The target is a MalT-like TPR region domain-containing protein from Lewinellaceae.

Target sequence: METDFVQLGRGLLVAYARHDYPAVGGLARQYLSAAEHHRHSAYYGTAVHQANTLLGLMELREGRPDRAADYLLASARTPGSPQLTFLGPSMLLAESLLAAGQSSAVIHYLQECRKLWKLSFGTLGKWRRQIARGRVPDFGANLSYLIDYKTFG

Starting minibinder: GKTRAELEAELAAFERRFARYRARYLRWFRENSELKGTPAYERVKARFYARFGLIEARKEELDEERRQ

The two are predicted to dock like this:
Amino acid sequence: METDFVQLGRGLLVAYARHDYPAVGGLARQYLSAAEHHRHSAYYGTAVHQANTLLGLMELREGRPDRAADYLLASARTPGSPQLTFLGPSMLLAESLLAAGQSSAVIHYLQECRKLWKLSFGTLGKWRRQIARGRVPDFGANLSYLIDYKTFG
Amino acid sequence: GKTRAELEAELAAFERRFARYRARYLRWFRENSELKGTPAYERVKARFYARFGLIEARKEELDEERRQ
Repeated sequence: METDFVQLGRGLLVAYARHDYPAVGGLARQYLSAAEHHRHSAYYGTAVHQANTLLGLMELREGRPDRAADYLLASARTPGSPQLTFLGPSMLLAESLLAAGQSSAVIHYLQECRKLWKLSFGTLGKWRRQIARGRVPDFGANLSYLIDYKTFG
Repeated sequence: GKTRAELEAELAAFERRFARYRARYLRWFRENSELKGTPAYERVKARFYARFGLIEARKEELDEERRQ
């Protein structure tokens, strides 16, 4: 049921907020699996994005930045959603990957996000140029809102 | 029609209005997270998303005018 699907997504974000990292990986995979039964939901594309973002963060915690970069790119391979269209993609994993030296993957991710974030008003291009110059952008609310269970609605 | 300068000014003003609305969205949901699952919460969410849809449609109209 869609209510169960949405609650599973909430449970994943709560587990991440509580630093229950052993649970995050399993919950993210469960959320992705449930999403395939809700491809018409307004939350489908967001679910794919959120789960891959958190799986990538877990790979990075385990010392696998190349795997984390693969998850970053996978998080952008979604048909989109109202949340992604209006409010934009998460930059939480992207910021961590910049710190780990994966700037090429982050630039590629920002290019893919052009198809998702319709109301970016040039922000994706600005971030890309800053990263190309060796700077870390101020990603603002895109660091948190899709991953913070309190803000994500 | 409008000059390029007028269209760019409209887009800049529109961007500022959207940024304020986005900030209101983020603040409201963070401050009212305890209301999740209630009809009141869902009504507020629906209003924000309906407004975001109108913002997207208007931005697309302005972008199309710039291309002409």

Every structure and every effect on binding described here is a computational prediction, not a measurement.

What Arg22Phe does to predicted binding is weaken it. In the binder's first helix, Arg22 hydrogen-bonds to the target's Asn142 and Leu87 backbone. Phenylalanine still rests on Leu87 and reaches target Ala141 and Tyr145, but this packing apparently cannot repay the lost bonds. The starting design remains the parent, the best so far and the basis for the next mutant.

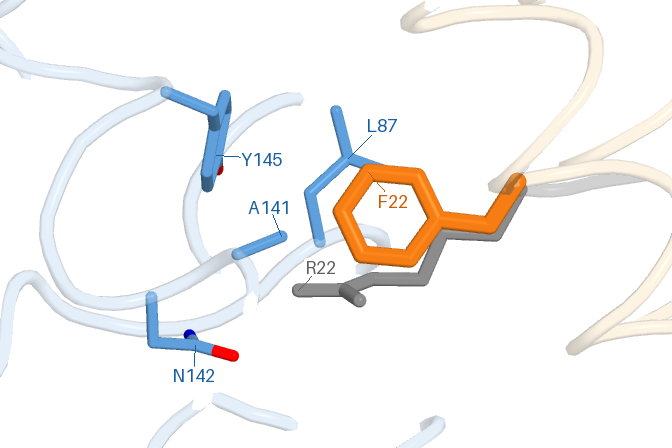
Arg22Phe, with the old side chain gray, the new one orange, and target Leu87, Ala141, Asn142 and Tyr145 blue. Dashes in these pictures mark polar contacts in a single prediction; the discussion ignores those that don't recur across predictions.

Bearing the Phe18Tyr swap, the binder is predicted to bind more strongly. This first-helix ring keeps its packing against target Leu119 and Phe121, adds Phe86, and now hydrogen-bonds to Trp117 and the Phe86 backbone. The added hydroxyl probably satisfies polar groups at the edge of a hydrophobic patch. This mutant becomes the parent.

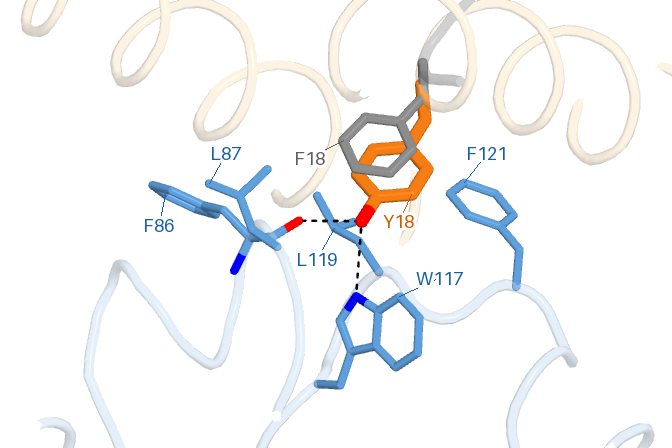
Phe18Tyr among target Phe86, Leu87, Trp117, Leu119 and Phe121.

Gly1Met seems not to matter for modelled binding. Neither residue makes lasting contact with the target from the binder's N-terminus, so the swap is set aside.

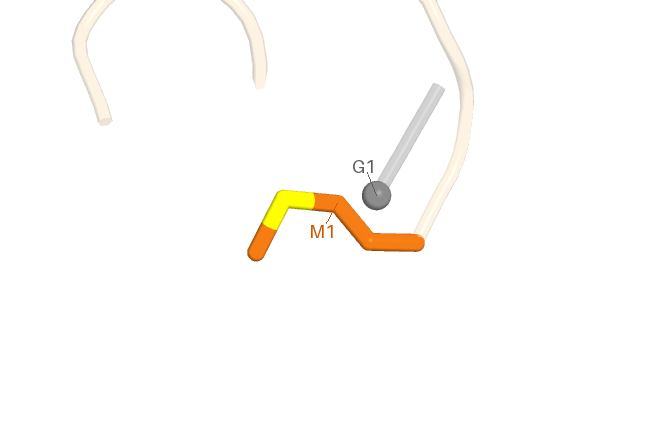
Gly1Met, with no target residue near enough to draw.

In short, the prediction for Tyr18Trp/Arg22Leu is far worse. Tryptophan covers the hydrophobic patch but gives up tyrosine's hydrogen bonds to target Trp117 and Phe86. Leucine only grazes target Leu87 and cannot make arginine's bonds. Stripping polar anchors from adjacent helical turns is the likely cause, though the cost cannot be divided between the swaps.

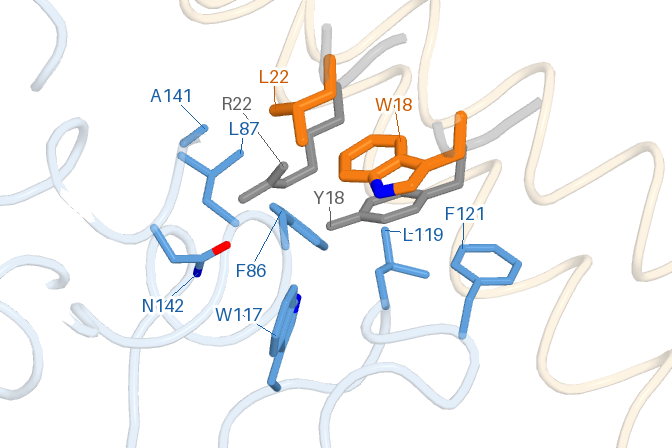
Tyr18Trp/Arg22Leu near target Phe86, Leu87, Trp117 and Asn142.

For the Arg16Glu/Lys59Ala mutant, the interface is expected to bind worse. First-helix position 16 has no stable target contact with either residue. In the second helix, Ala59 still meets target Phe121 but lacks lysine's hydrogen bond to the Lys118 backbone. That loss may be responsible, as may the binder's less positive charge. The parent stays.

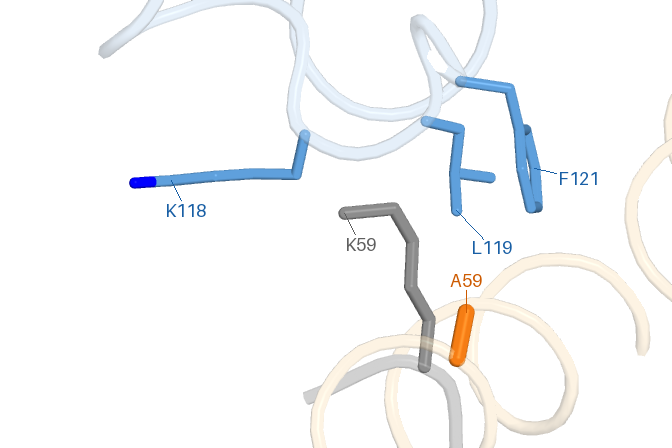
Lys59Ala beside target Lys118, Leu119 and Phe121.

What Glu56Asn does to computed binding is leave it about as is. Either side chain lies against target Phe86 and Leu119 from the second helix, suggesting that the negative charge contributes little here. The parent keeps Glu56.

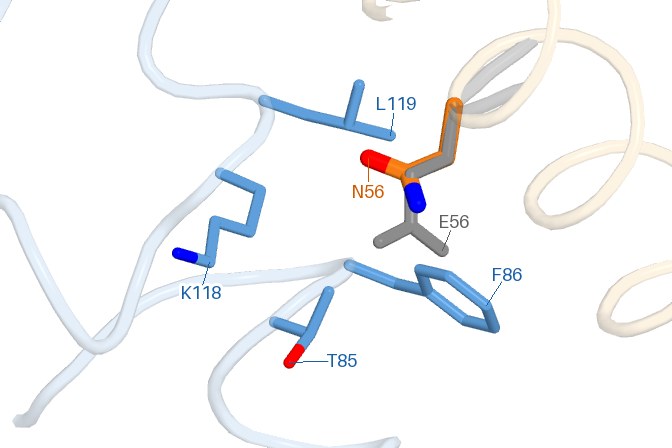
Glu56Asn with target Thr85, Phe86, Lys118 and Leu119.

Carrying Tyr18Trp/Tyr49Val, the binder is predicted to bind far less strongly. Tryptophan finds a hydrogen bond to the target's Leu119 backbone but again forfeits those to Trp117 and Phe86. In the second helix, valine appears too short to reach target Pro82 and Phe86, where the binder's Tyr49 sat. Both Trp18 mutants fare badly, which casts suspicion on tryptophan without isolating it.

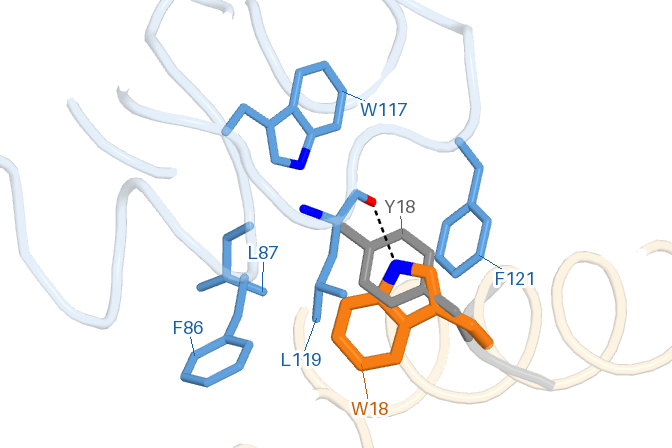
Tyr18Trp among target Phe86, Leu87, Trp117, Leu119 and Phe121.

Phe14Leu seems to help predicted binding. Both residues lean on target Phe121 from the first helix, and the binder's Lys59 even loses its backbone hydrogen bond, so the contacts do not explain the gain. Leucine may simply fit the ring more comfortably. The new parent carries Leu14 and Tyr18.

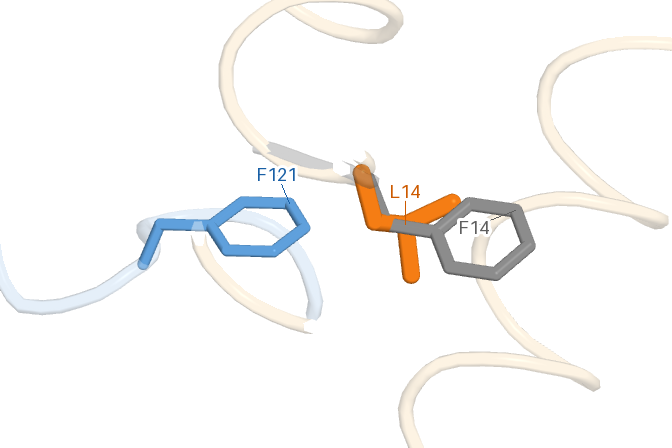
Phe14Leu next to target Phe121.

In a word, the prediction for Tyr25Leu/Lys36Gln is neutral. Leucine preserves the first-helix contact with target Leu87. In the binder's loop, glutamine keeps the hydrogen bonds to the backbone of target Tyr149 and Phe152, and bonds to target Arg10, whose positive charge sat close to the lysine's. That looks attractive, yet the pair brings no net gain and is not kept.

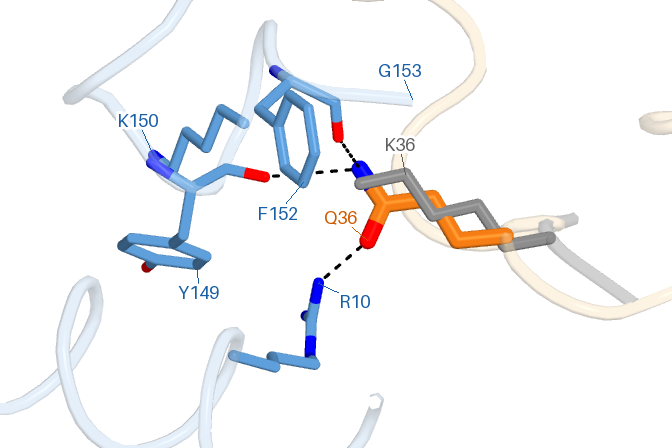
Lys36Gln near target Arg10, Tyr149, Phe152 and Gly153.

For the Phe29Ala/Glu56Leu mutant, the interface is computed to bind better. Leucine touches target Phe86, Lys118 and Leu119, as glutamate does in the parent, and plausibly suits this largely nonpolar surface better. Alanine surrenders most of the first-helix ring's packing on target Thr151, Phe152 and Gly153. Meanwhile, binder Leu26 gains contact with Thr151, and binder Lys36 shifts its backbone hydrogen bonds and leaves target Arg10. Either swap could be behind the gain, and both enter the parent.

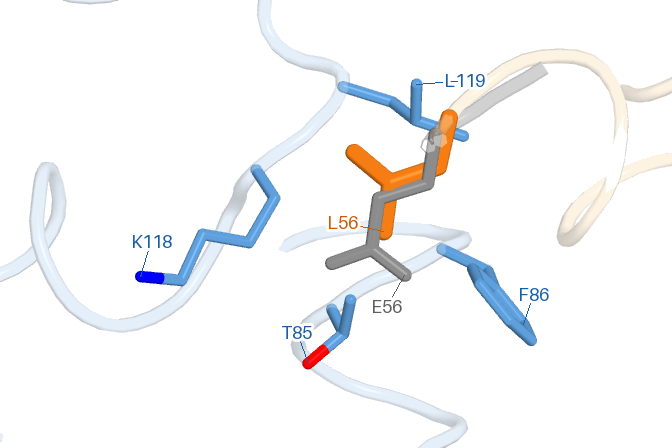
Glu56Leu with target Thr85, Phe86, Lys118 and Leu119.

Lys36Met/Leu56Phe leaves modelled binding much as it is. Methionine trades the loop's hydrogen bonds for packing on target Arg10 and Phe152, while phenylalanine meets the same partners as leucine. Both sites seem tolerant, unless opposing effects cancel. The parent is unchanged.

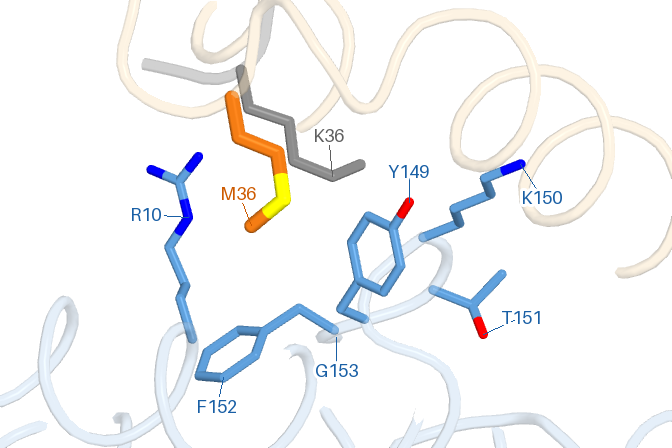
Lys36Met near target Arg10, Lys150, Thr151 and Phe152.

With Leu14Phe/Leu56Ile, the binder is expected to bind less strongly. Position 14 still touches target Phe121, but reverts to the residue that fared worse earlier. Isoleucine, branched close to the backbone, holds target Phe86 and Leu119 while losing Lys118. The reversion probably contributes, and isoleucine may add to the cost.

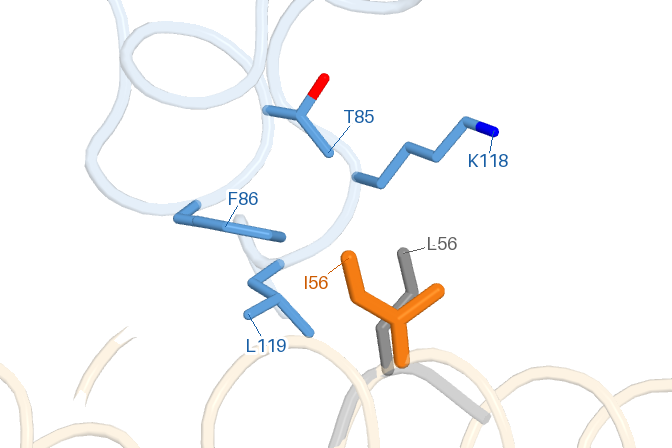
Leu56Ile with target Thr85, Phe86, Lys118 and Leu119.

Ile55Phe appears to make little difference to predicted binding. Isoleucine only brushes target Leu119 and Phe121 from the second helix, whereas phenylalanine settles against Leu119. Closer contact need not mean a better design, and Ile55 stays.

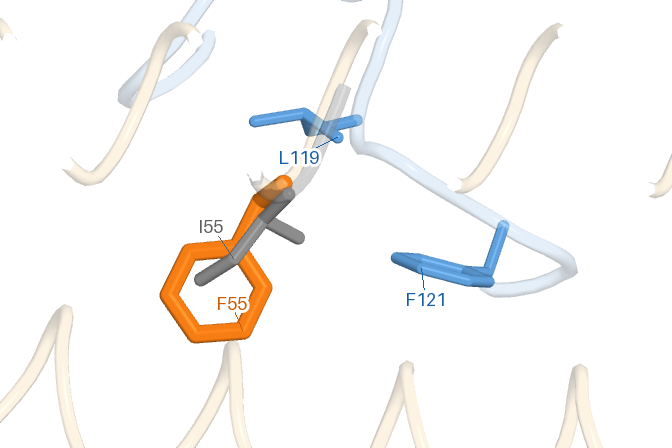
Ile55Phe beside target Leu119 and Phe121.

The computed verdict on Lys36Arg/Tyr49Phe is neutral. Arginine still hydrogen-bonds to the backbone of the target's C-terminal loop, but brings its charge near target Arg10. Phenylalanine keeps target Pro82 and Phe86 and adds Leu87, suggesting that the ring matters more than the hydroxyl at position 49. Neither swap is carried forward.

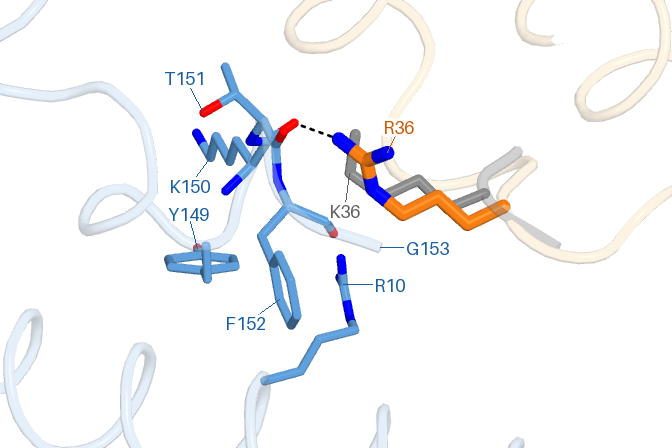
Lys36Arg near target Arg10, Lys150, Phe152 and Gly153.

For the Arg22Lys mutant, the interface is predicted to bind about the same. Lysine reproduces the hydrogen bonds to target Asn142 and the Leu87 backbone. Set beside phenylalanine and leucine, this points to a need for a long, positively charged donor rather than arginine specifically. The parent retains Arg22.

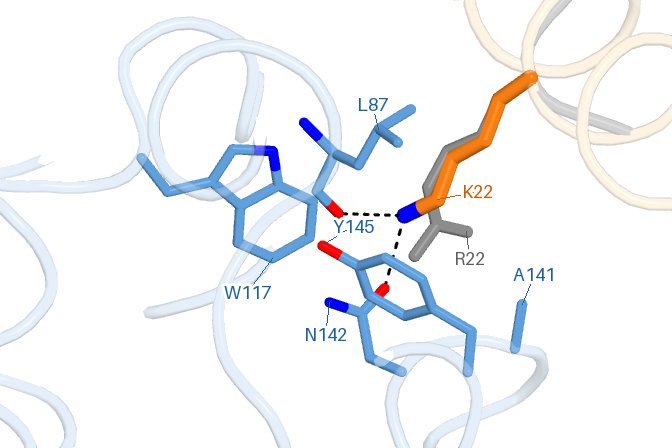
Arg22Lys among target Leu87, Ala141, Asn142 and Tyr145.

What Arg30Lys does to expected binding is leave it essentially unchanged. From the first helix, lysine keeps the salt bridge to target Asp148. It loses packing on target Lys150 and Thr151 but also escapes the like charge of Lys150, which may even out. The swap is not kept.

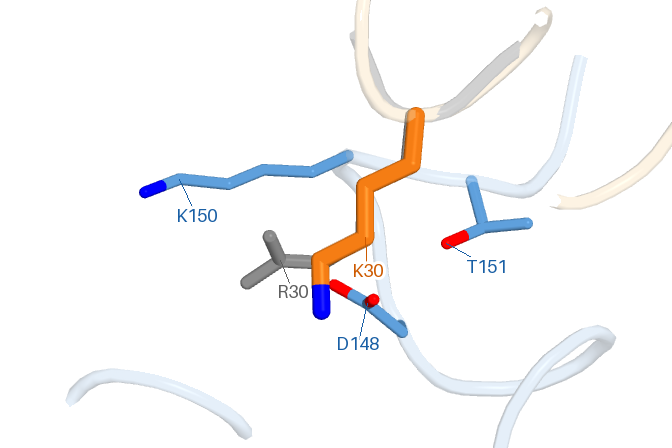
Arg30Lys beside target Asp148, Lys150 and Thr151.

The best design overall is Phe14Leu/Phe18Tyr/Phe29Ala/Glu56Leu. It is predicted to bind far better than the starting design, and its interface is modelled with confidence.

Final sequence: GKTRAELEAELAALERRYARYRARYLRWARENSELKGTPAYERVKARFYARFGLILARKEELDEERRQ

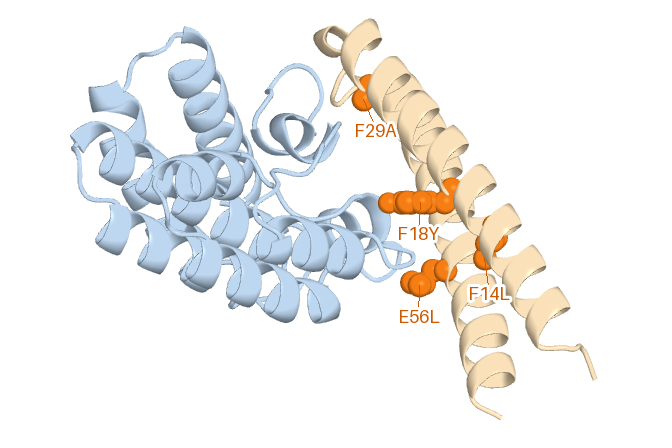
The final complex, with the target pale blue, the binder pale orange, and side chains that differ from the start as orange spheres.

The predictions favor a binder that covers the target's hydrophobic Phe86, Leu87, Leu119 and Phe121 while hydrogen-bonding to the polar groups around them. On the binder's first helix, that means tyrosine at 18 to reach target Trp117 and the Phe86 backbone, arginine or lysine at 22 for target Asn142 and the Leu87 backbone, and leucine rather than phenylalanine at 14. On the second helix, paired swaps suggest an aromatic ring at 49, leucine or phenylalanine at 56 (tested only alongside Ala29), and perhaps lysine at 59. Binder Phe52, against target Phe86 and Leu87, and Lys45, bonded to target Tyr43 and Gly153, also form part of the interface but remain untested.

The target's C-terminal loop seems less demanding, accepting several side chains at binder position 36 and either arginine or lysine at 30 opposite its Asp148. The predictions argue against hydrophobic replacements at binder position 22 and, less certainly because they come in pairs, against tryptophan at 18 and a short side chain at 49.